User: What is the target?

Reply: It is the anaphase-promoting complex subunit 4-like WD40 domain-containing protein of Plectus sambesii, possibly just one domain of it. The site combines largely hydrophobic strands with more polar loops.

User: Here is the target: MSVVAGLATERHAPWEVSHALWNPRMDLLALASVDGQVALERALVSVWKKTWQVALADQESASGRGANKSVEALAWSPDGRVLAVGTADGFVFLLDTETGEVRHSFRTNN
And the starting nanobody: DVQLVESGGGLVQPGGSLRLSCAASESIEYNNIMAWYRQGPGEQRELVAVILSNNIEGYADSVKGRFTISRDNAKNMVYLLMSNLRPEDTAVYYCNRLEYSPWGQGTQVTVSS

Structure prediction before any mutation:
Amino acid sequence: MSVVAGLATERHAPWEVSHALWNPRMDLLALASVDGQVALERALVSVWKKTWQVALADQESASGRGANKSVEALAWSPDGRVLAVGTADGFVFLLDTETGEVRHSFRTNN
Amino acid sequence: DVQLVESGGGLVQPGGSLRLSCAASESIEYNNIMAWYRQGPGEQRELVAVILSNNIEGYADSVKGRFTISRDNAKNMVYLLMSNLRPEDTAVYYCNRLEYSPWGQGTQVTVSS
Repeated sequence: MSVVAGLATERHAPWEVSHALWNPRMDLLALASVDGQVALERALVSVWKKTWQVALADQESASGRGANKSVEALAWSPDGRVLAVGTADGFVFLLDTETGEVRHSFRTNN
Repeated sequence: DVQLVESGGGLVQPGGSLRLSCAASESIEYNNIMAWYRQGPGEQRELVAVILSNNIEGYADSVKGRFTISRDNAKNMVYLLMSNLRPEDTAVYYCNRLEYSPWGQGTQVTVSS
């Protein structure tokens, strides 16, 4: 079986999805997990194609404690070019929609 | 487009406090990211705080522990409470939706002895 855009490809999430949020401008679905995975998937005619996936644990470290990158919030910028992700261990990440790269990371006061 | 109007700036001494306000022309409640930026003399505009629709807040390292962002969705207001101000906090402060909205005039904060 060839892997070609538009062919039926089994979409699976090998992690527990806790949040999903459609992009306001494009046929893109953000998926987030309790263990800090964030993926962006494009809806095609008959299949889903993963655009990117990142592990938030690789971005920041909670040295001296178990990192809890469980995603608690997703939000899209109005133009759909930034995805904001809040995590249980007190980070907010701003991810670039096209690449999944962290444009900014912040700590909460909590 | 959502119009955003900043206010509450002024001249303060180091160690002082100010609360900035941002009035939005439309509802900011759902799936909206509100942010405060600042631009010092001769500097690029920088992002200093964000607040998500579920009230999770984020801060740049330079202001964490001193600034608090908040929102009042019923009034379509976003606030920035600034404490323990320092001369390097001197800037024009702007609110925005991650650059999606037109920039307002901003509000000047000047911290000097």
How do they meet?

Reply: Every structure and binding outcome here is computed, not measured. Numbering is sequential along each chain, with no antibody scheme.

Binder I33 in CDR1 rests on target A75, W76 and A84. In CDR2, V50 and L52 cover target F106 and A84, while Y59 lies along target R107 and N109. In CDR3, R97, L98 and Y100 meet the target's S77–D79 loop and V82. This design is the first baseline.

User: How does I33N+Y59R+L98A change affinity?

Reply: It probably lowers it sharply. No reliable pose emerges, so new contacts are unknown. Making I33 polar and shortening L98 plausibly strips hydrophobic cover from target A84 and V82, though Y59R may contribute too.

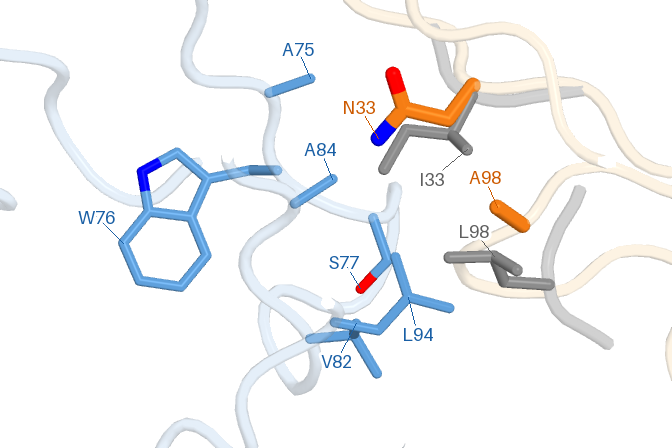
I33N and L98A are overlaid on the earlier pose near target A75, V82 and A84, with old side chains gray, new ones orange and target residues blue. Dashes in these pictures mark polar contacts in a single prediction; only those that persist from model to model count as bonds in the text.

User: Y59F: good idea or bad idea for binding?

Reply: Neither, really. Predicted binding holds steady, and the baseline stays. Phenylalanine keeps the backbone hydrogen bond with target R107 and the packing against N109, suggesting the hydroxyl is dispensable.

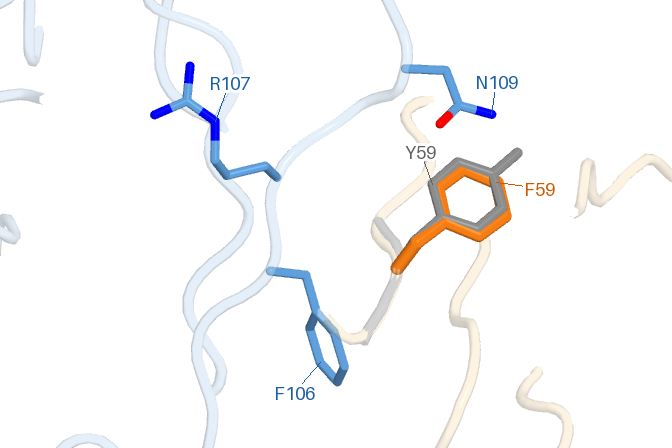
Y59F sits beside target F106, R107 and N109.

User: Does N31L+L52T weaken binding?

Reply: Yes, greatly, in the prediction, which cannot place this mutant confidently. Binder N31 has no stable contact to lose, but L52 touches target A84. Smaller, polar threonine may cover that spot poorly, although neither substitution is isolated.

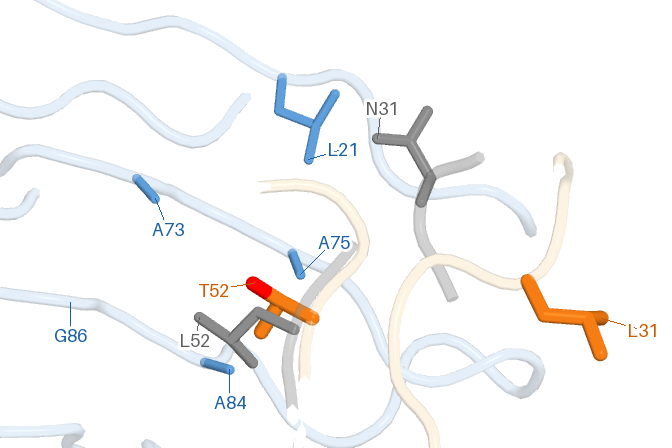
L52T and N31L appear with target L21, A75 and A84.

User: What does N54R+E99N do to affinity?

Reply: It probably raises it, and this becomes the baseline. Neither new side chain holds a steady contact, but binder V50, I56 and Y59 gain packing on target V92, E72 and T108, respectively. Binder K64 also stops crowding the like-charged target R107. A more positive binder may suit a site bearing E72 and D79.

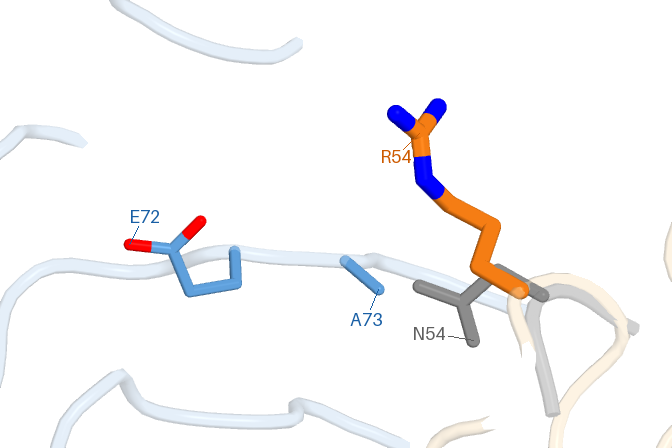
N54R is shown with target E72 and A73.

User: Is I33V a good idea or a bad one?

Reply: Good: predicted affinity rises, and it joins the baseline. Valine keeps target A75 but gives up W76 and A84, while binder L52 gains target V85. The smaller hydrophobic side chain may let CDR2 settle closer.

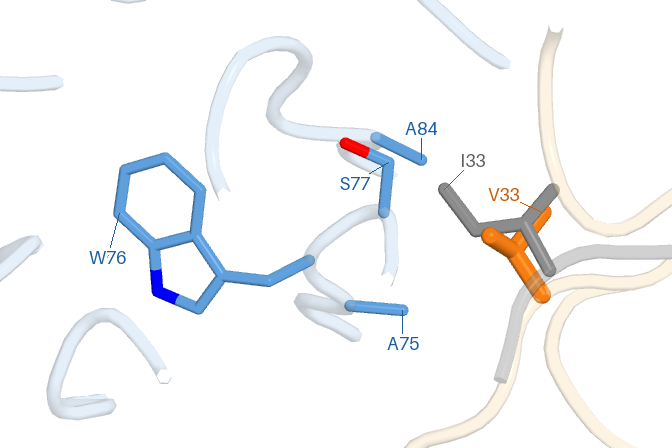
I33V is drawn with target A75, W76 and A84.

User: Does G58L+R97P+Y100F weaken binding?

Reply: Yes, a large drop is predicted, with no dependable pose. In the baseline, G58 grazes target V92 and F106, R97 leans on target P78, and Y100 hydrogen-bonds to target R25. Leucine could crowd the interface or proline could distort CDR3, but the effects cannot be separated.

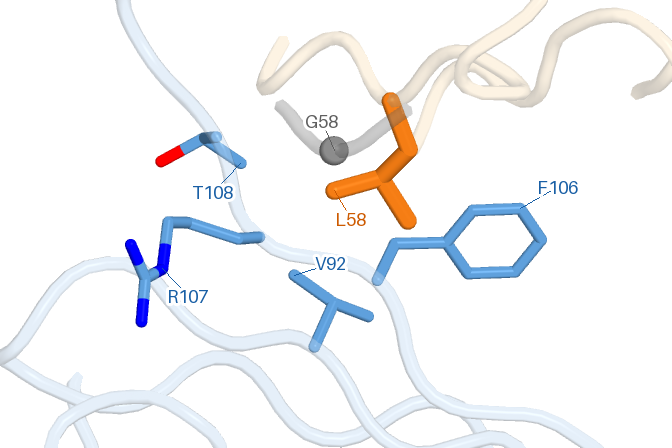
G58L appears with target V92, F106, R107 and T108.

User: How does N31W+Y100R change affinity?

Reply: It probably lowers it. Binder N31 only brushes target A75 and W76, and tryptophan finds no lasting contact. Binder R100 keeps target P78 but loses D79 and the bond to R25, so the added bulk apparently buys nothing.

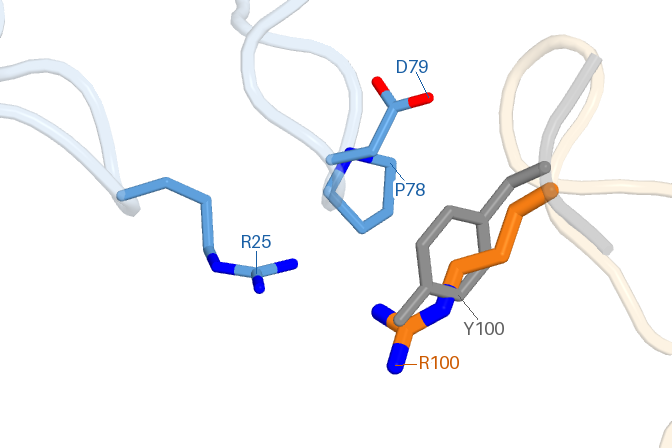
Y100R is shown with target R25, P78 and D79.

User: Y59F+Y100W: good or bad for binding?

Reply: Neither: modelled binding is about the same, so the baseline stands. F59 preserves tyrosine's contacts. W100 still lies against target P78 and D79 without bonding to R25, suggesting that bond is not essential.

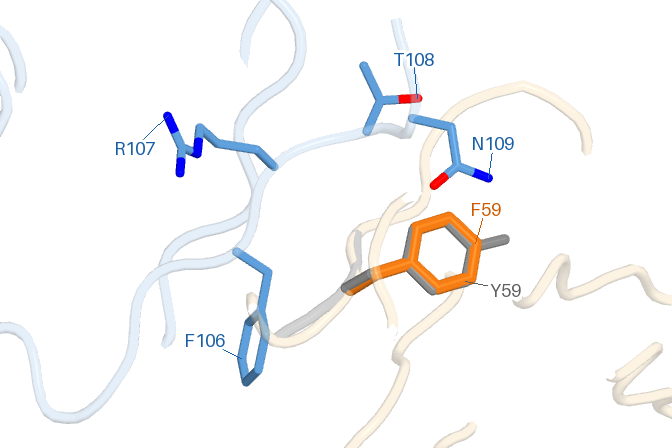
Y59F lies beside target R107, T108 and N109.

User: Does Y59L weaken binding?

Reply: Yes, it is predicted to. Leucine keeps the backbone bond with target R107 and touches N109, but loses T108. Binder L47 and L52 gain target H104 and A75, apparently without compensating. A flat aromatic ring may span this loop better.

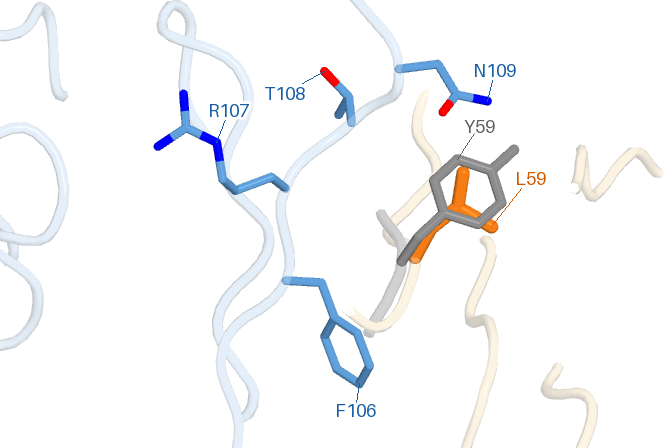
Y59L is drawn with target R107, T108 and N109.

User: How does L52Y+L98P affect affinity?

Reply: It probably lowers it severely, leaving no trustworthy pose. Baseline L52 nestles among target A73, A84, V85 and V92, and L98 against target S77, V82 and L94. Tyrosine may be too large, while proline shortens the side chain and constrains the backbone. Either could be responsible.

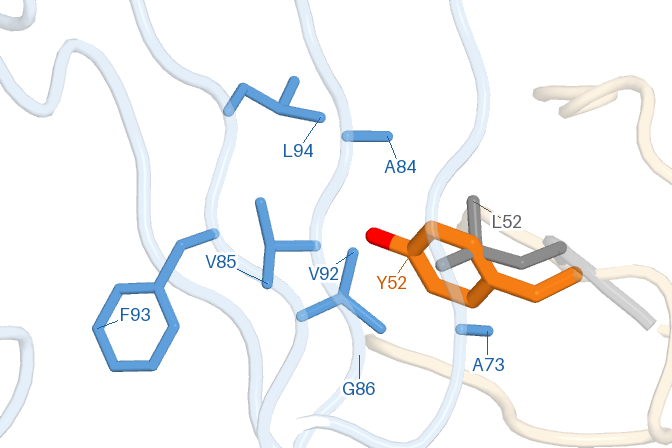
L52Y is overlaid on the earlier pose among target A73, A84, V85 and V92.

User: Y30S+N32L+N99E: good idea or bad?

Reply: Bad; predicted binding drops. Binder L32 gains packing on target W76 and P78, and binder N31 and V33 form backbone bonds with W76, yet binder L98 loses target L94. Positions 30 and 99 lack steady contacts before and after. The lost packing, or the restored negative charge, may outweigh the CDR1 gains.

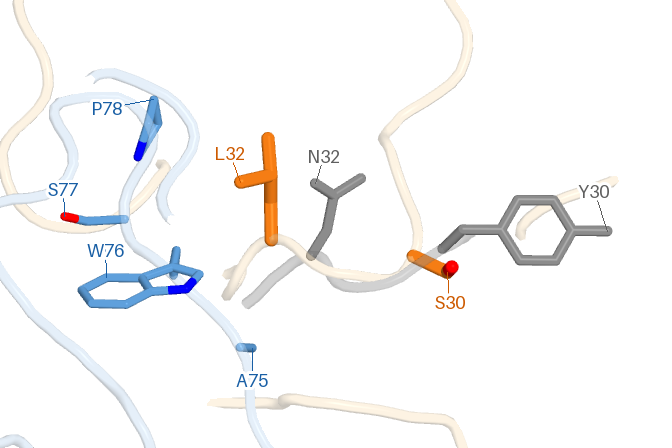
N32L and Y30S appear with target A75, W76 and P78.

User: Does E57N+Y59F weaken binding?

Reply: No, it is expected to strengthen it, and both enter the baseline. Where E57 only skims the target, N57 hydrogen-bonds to target T108. F59 keeps the existing contacts. Since Y59F looks neutral earlier, the uncharged amide is the likelier contributor, though it is not tested alone.

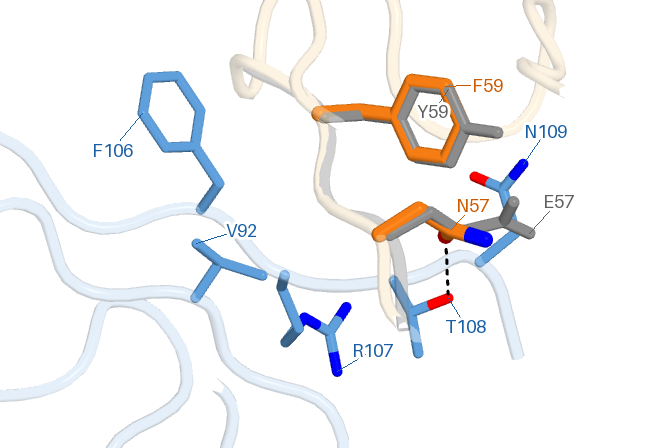
Y59F and E57N are shown with target R107, T108 and N109.

User: How does S53K+Y100D+S101T change affinity?

Reply: It probably raises it, and all three are carried forward. K53 lightly touches target E72 and A73, perhaps with some charge attraction. D100 keeps target P78 but loses R25 and D79, and position 101 still has no steady contact. Binder N99 now hydrogen-bonds to target D79 and meets V82, while binder L52 trades target V85 for A75. A smaller residue at 100 may let N99 approach, but credit cannot be assigned.

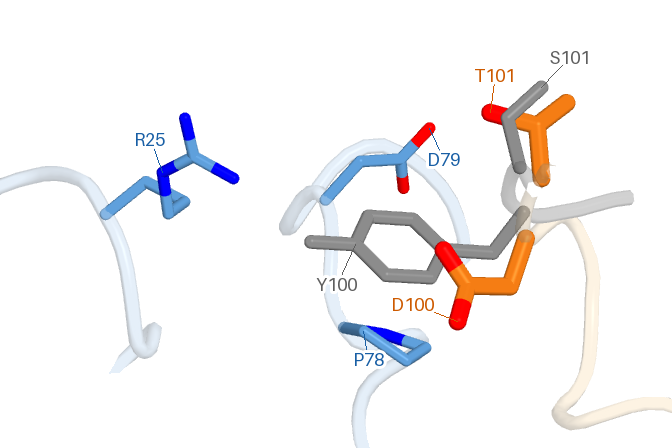
Y100D and S101T are drawn with target R25, P78 and D79.

User: Is N99R good or bad for binding?

Reply: Bad; computed affinity falls. Arginine loses asparagine's hold on target D79 and V82, perhaps being too long to fit despite its complementary charge. Binder D100 gains a bond to the backbone of target D79, but the two negative side chains come close.

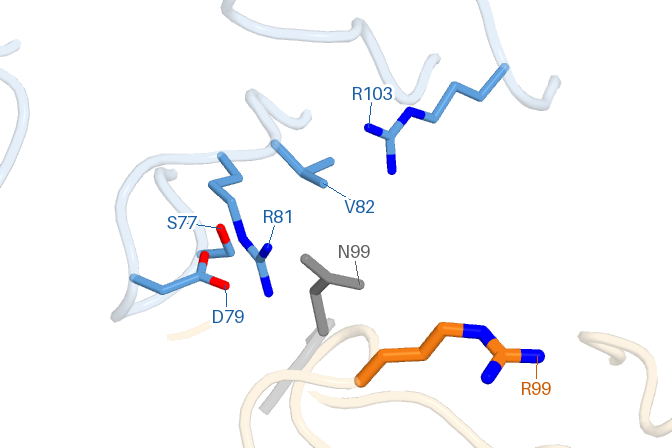
N99R appears with target D79, R81 and V82.

User: Does D100G weaken binding?

Reply: No, predicted binding looks unaffected, and the baseline keeps D100. Glycine loses target P78, and binder N99 slips off target V82, so those contacts seem to matter little here.

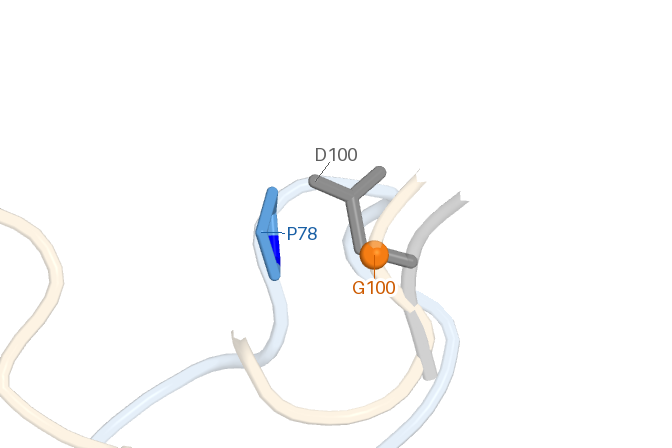
D100G is shown beside target P78.

User: How does Y30S+F59Y+D100G change affinity?

Reply: It probably lowers it. Position 30 still has no stable contact, Y59 keeps phenylalanine's contacts, and G100 leaves target P78 and just grazes D79. Binder A60 loses target F106, and binder N99 loses target V82. D100G and the aromatic exchange each look neutral alone, so Y30S or the combination may be responsible; the contacts do not settle it.

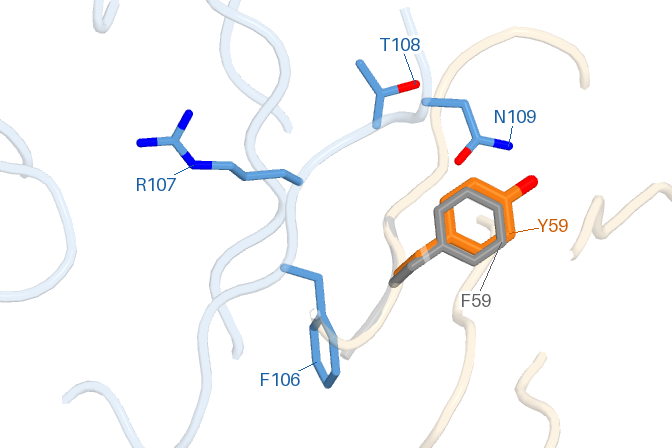
F59Y lies beside target F106, R107, T108 and N109.

User: Which design is best overall?

Reply: The one carrying I33V+S53K+N54R+E57N+Y59F+E99N+Y100D+S101T, which has a confidently modelled interface and is predicted to bind far better than the start.

Its sequence is: DVQLVESGGGLVQPGGSLRLSCAASESIEYNNVMAWYRQGPGEQRELVAVILKRNINGFADSVKGRFTISRDNAKNMVYLLMSNLRPEDTAVYYCNRLNDTPWGQGTQVTVSS

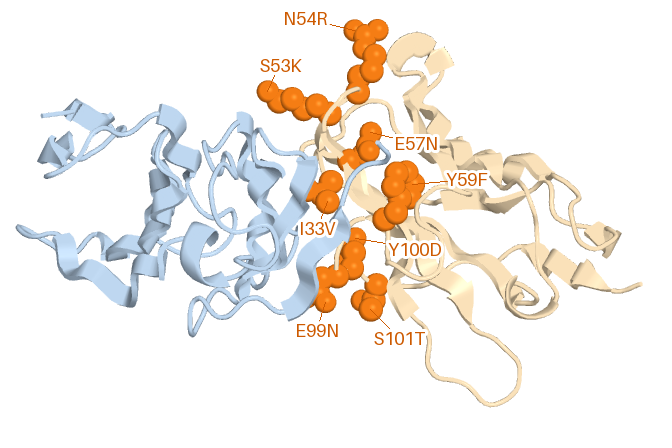
The final complex shows the target in pale blue and the binder in pale orange, with substituted side chains as orange spheres.

User: What does this target want from a binder?

Reply: The predictions favor moderately sized aliphatic side chains over the strands: binder V33 on target A75, V50 on V92 and F106, L52 on A84 and V92, and L98 on V82 and L94. At the loops they favor an aromatic residue at 59, its backbone paired with target R107, and neutral amides at 57 and 99, bonding to target T108 and D79. Positive residues at 53 and 54 accompany gains, while position 100 tolerates varied sizes.

They disfavor leucine at 59 and arginine at 99. Mutants that replace L52 or L98, or put proline into CDR3, fare especially poorly, although that evidence comes only from combined substitutions.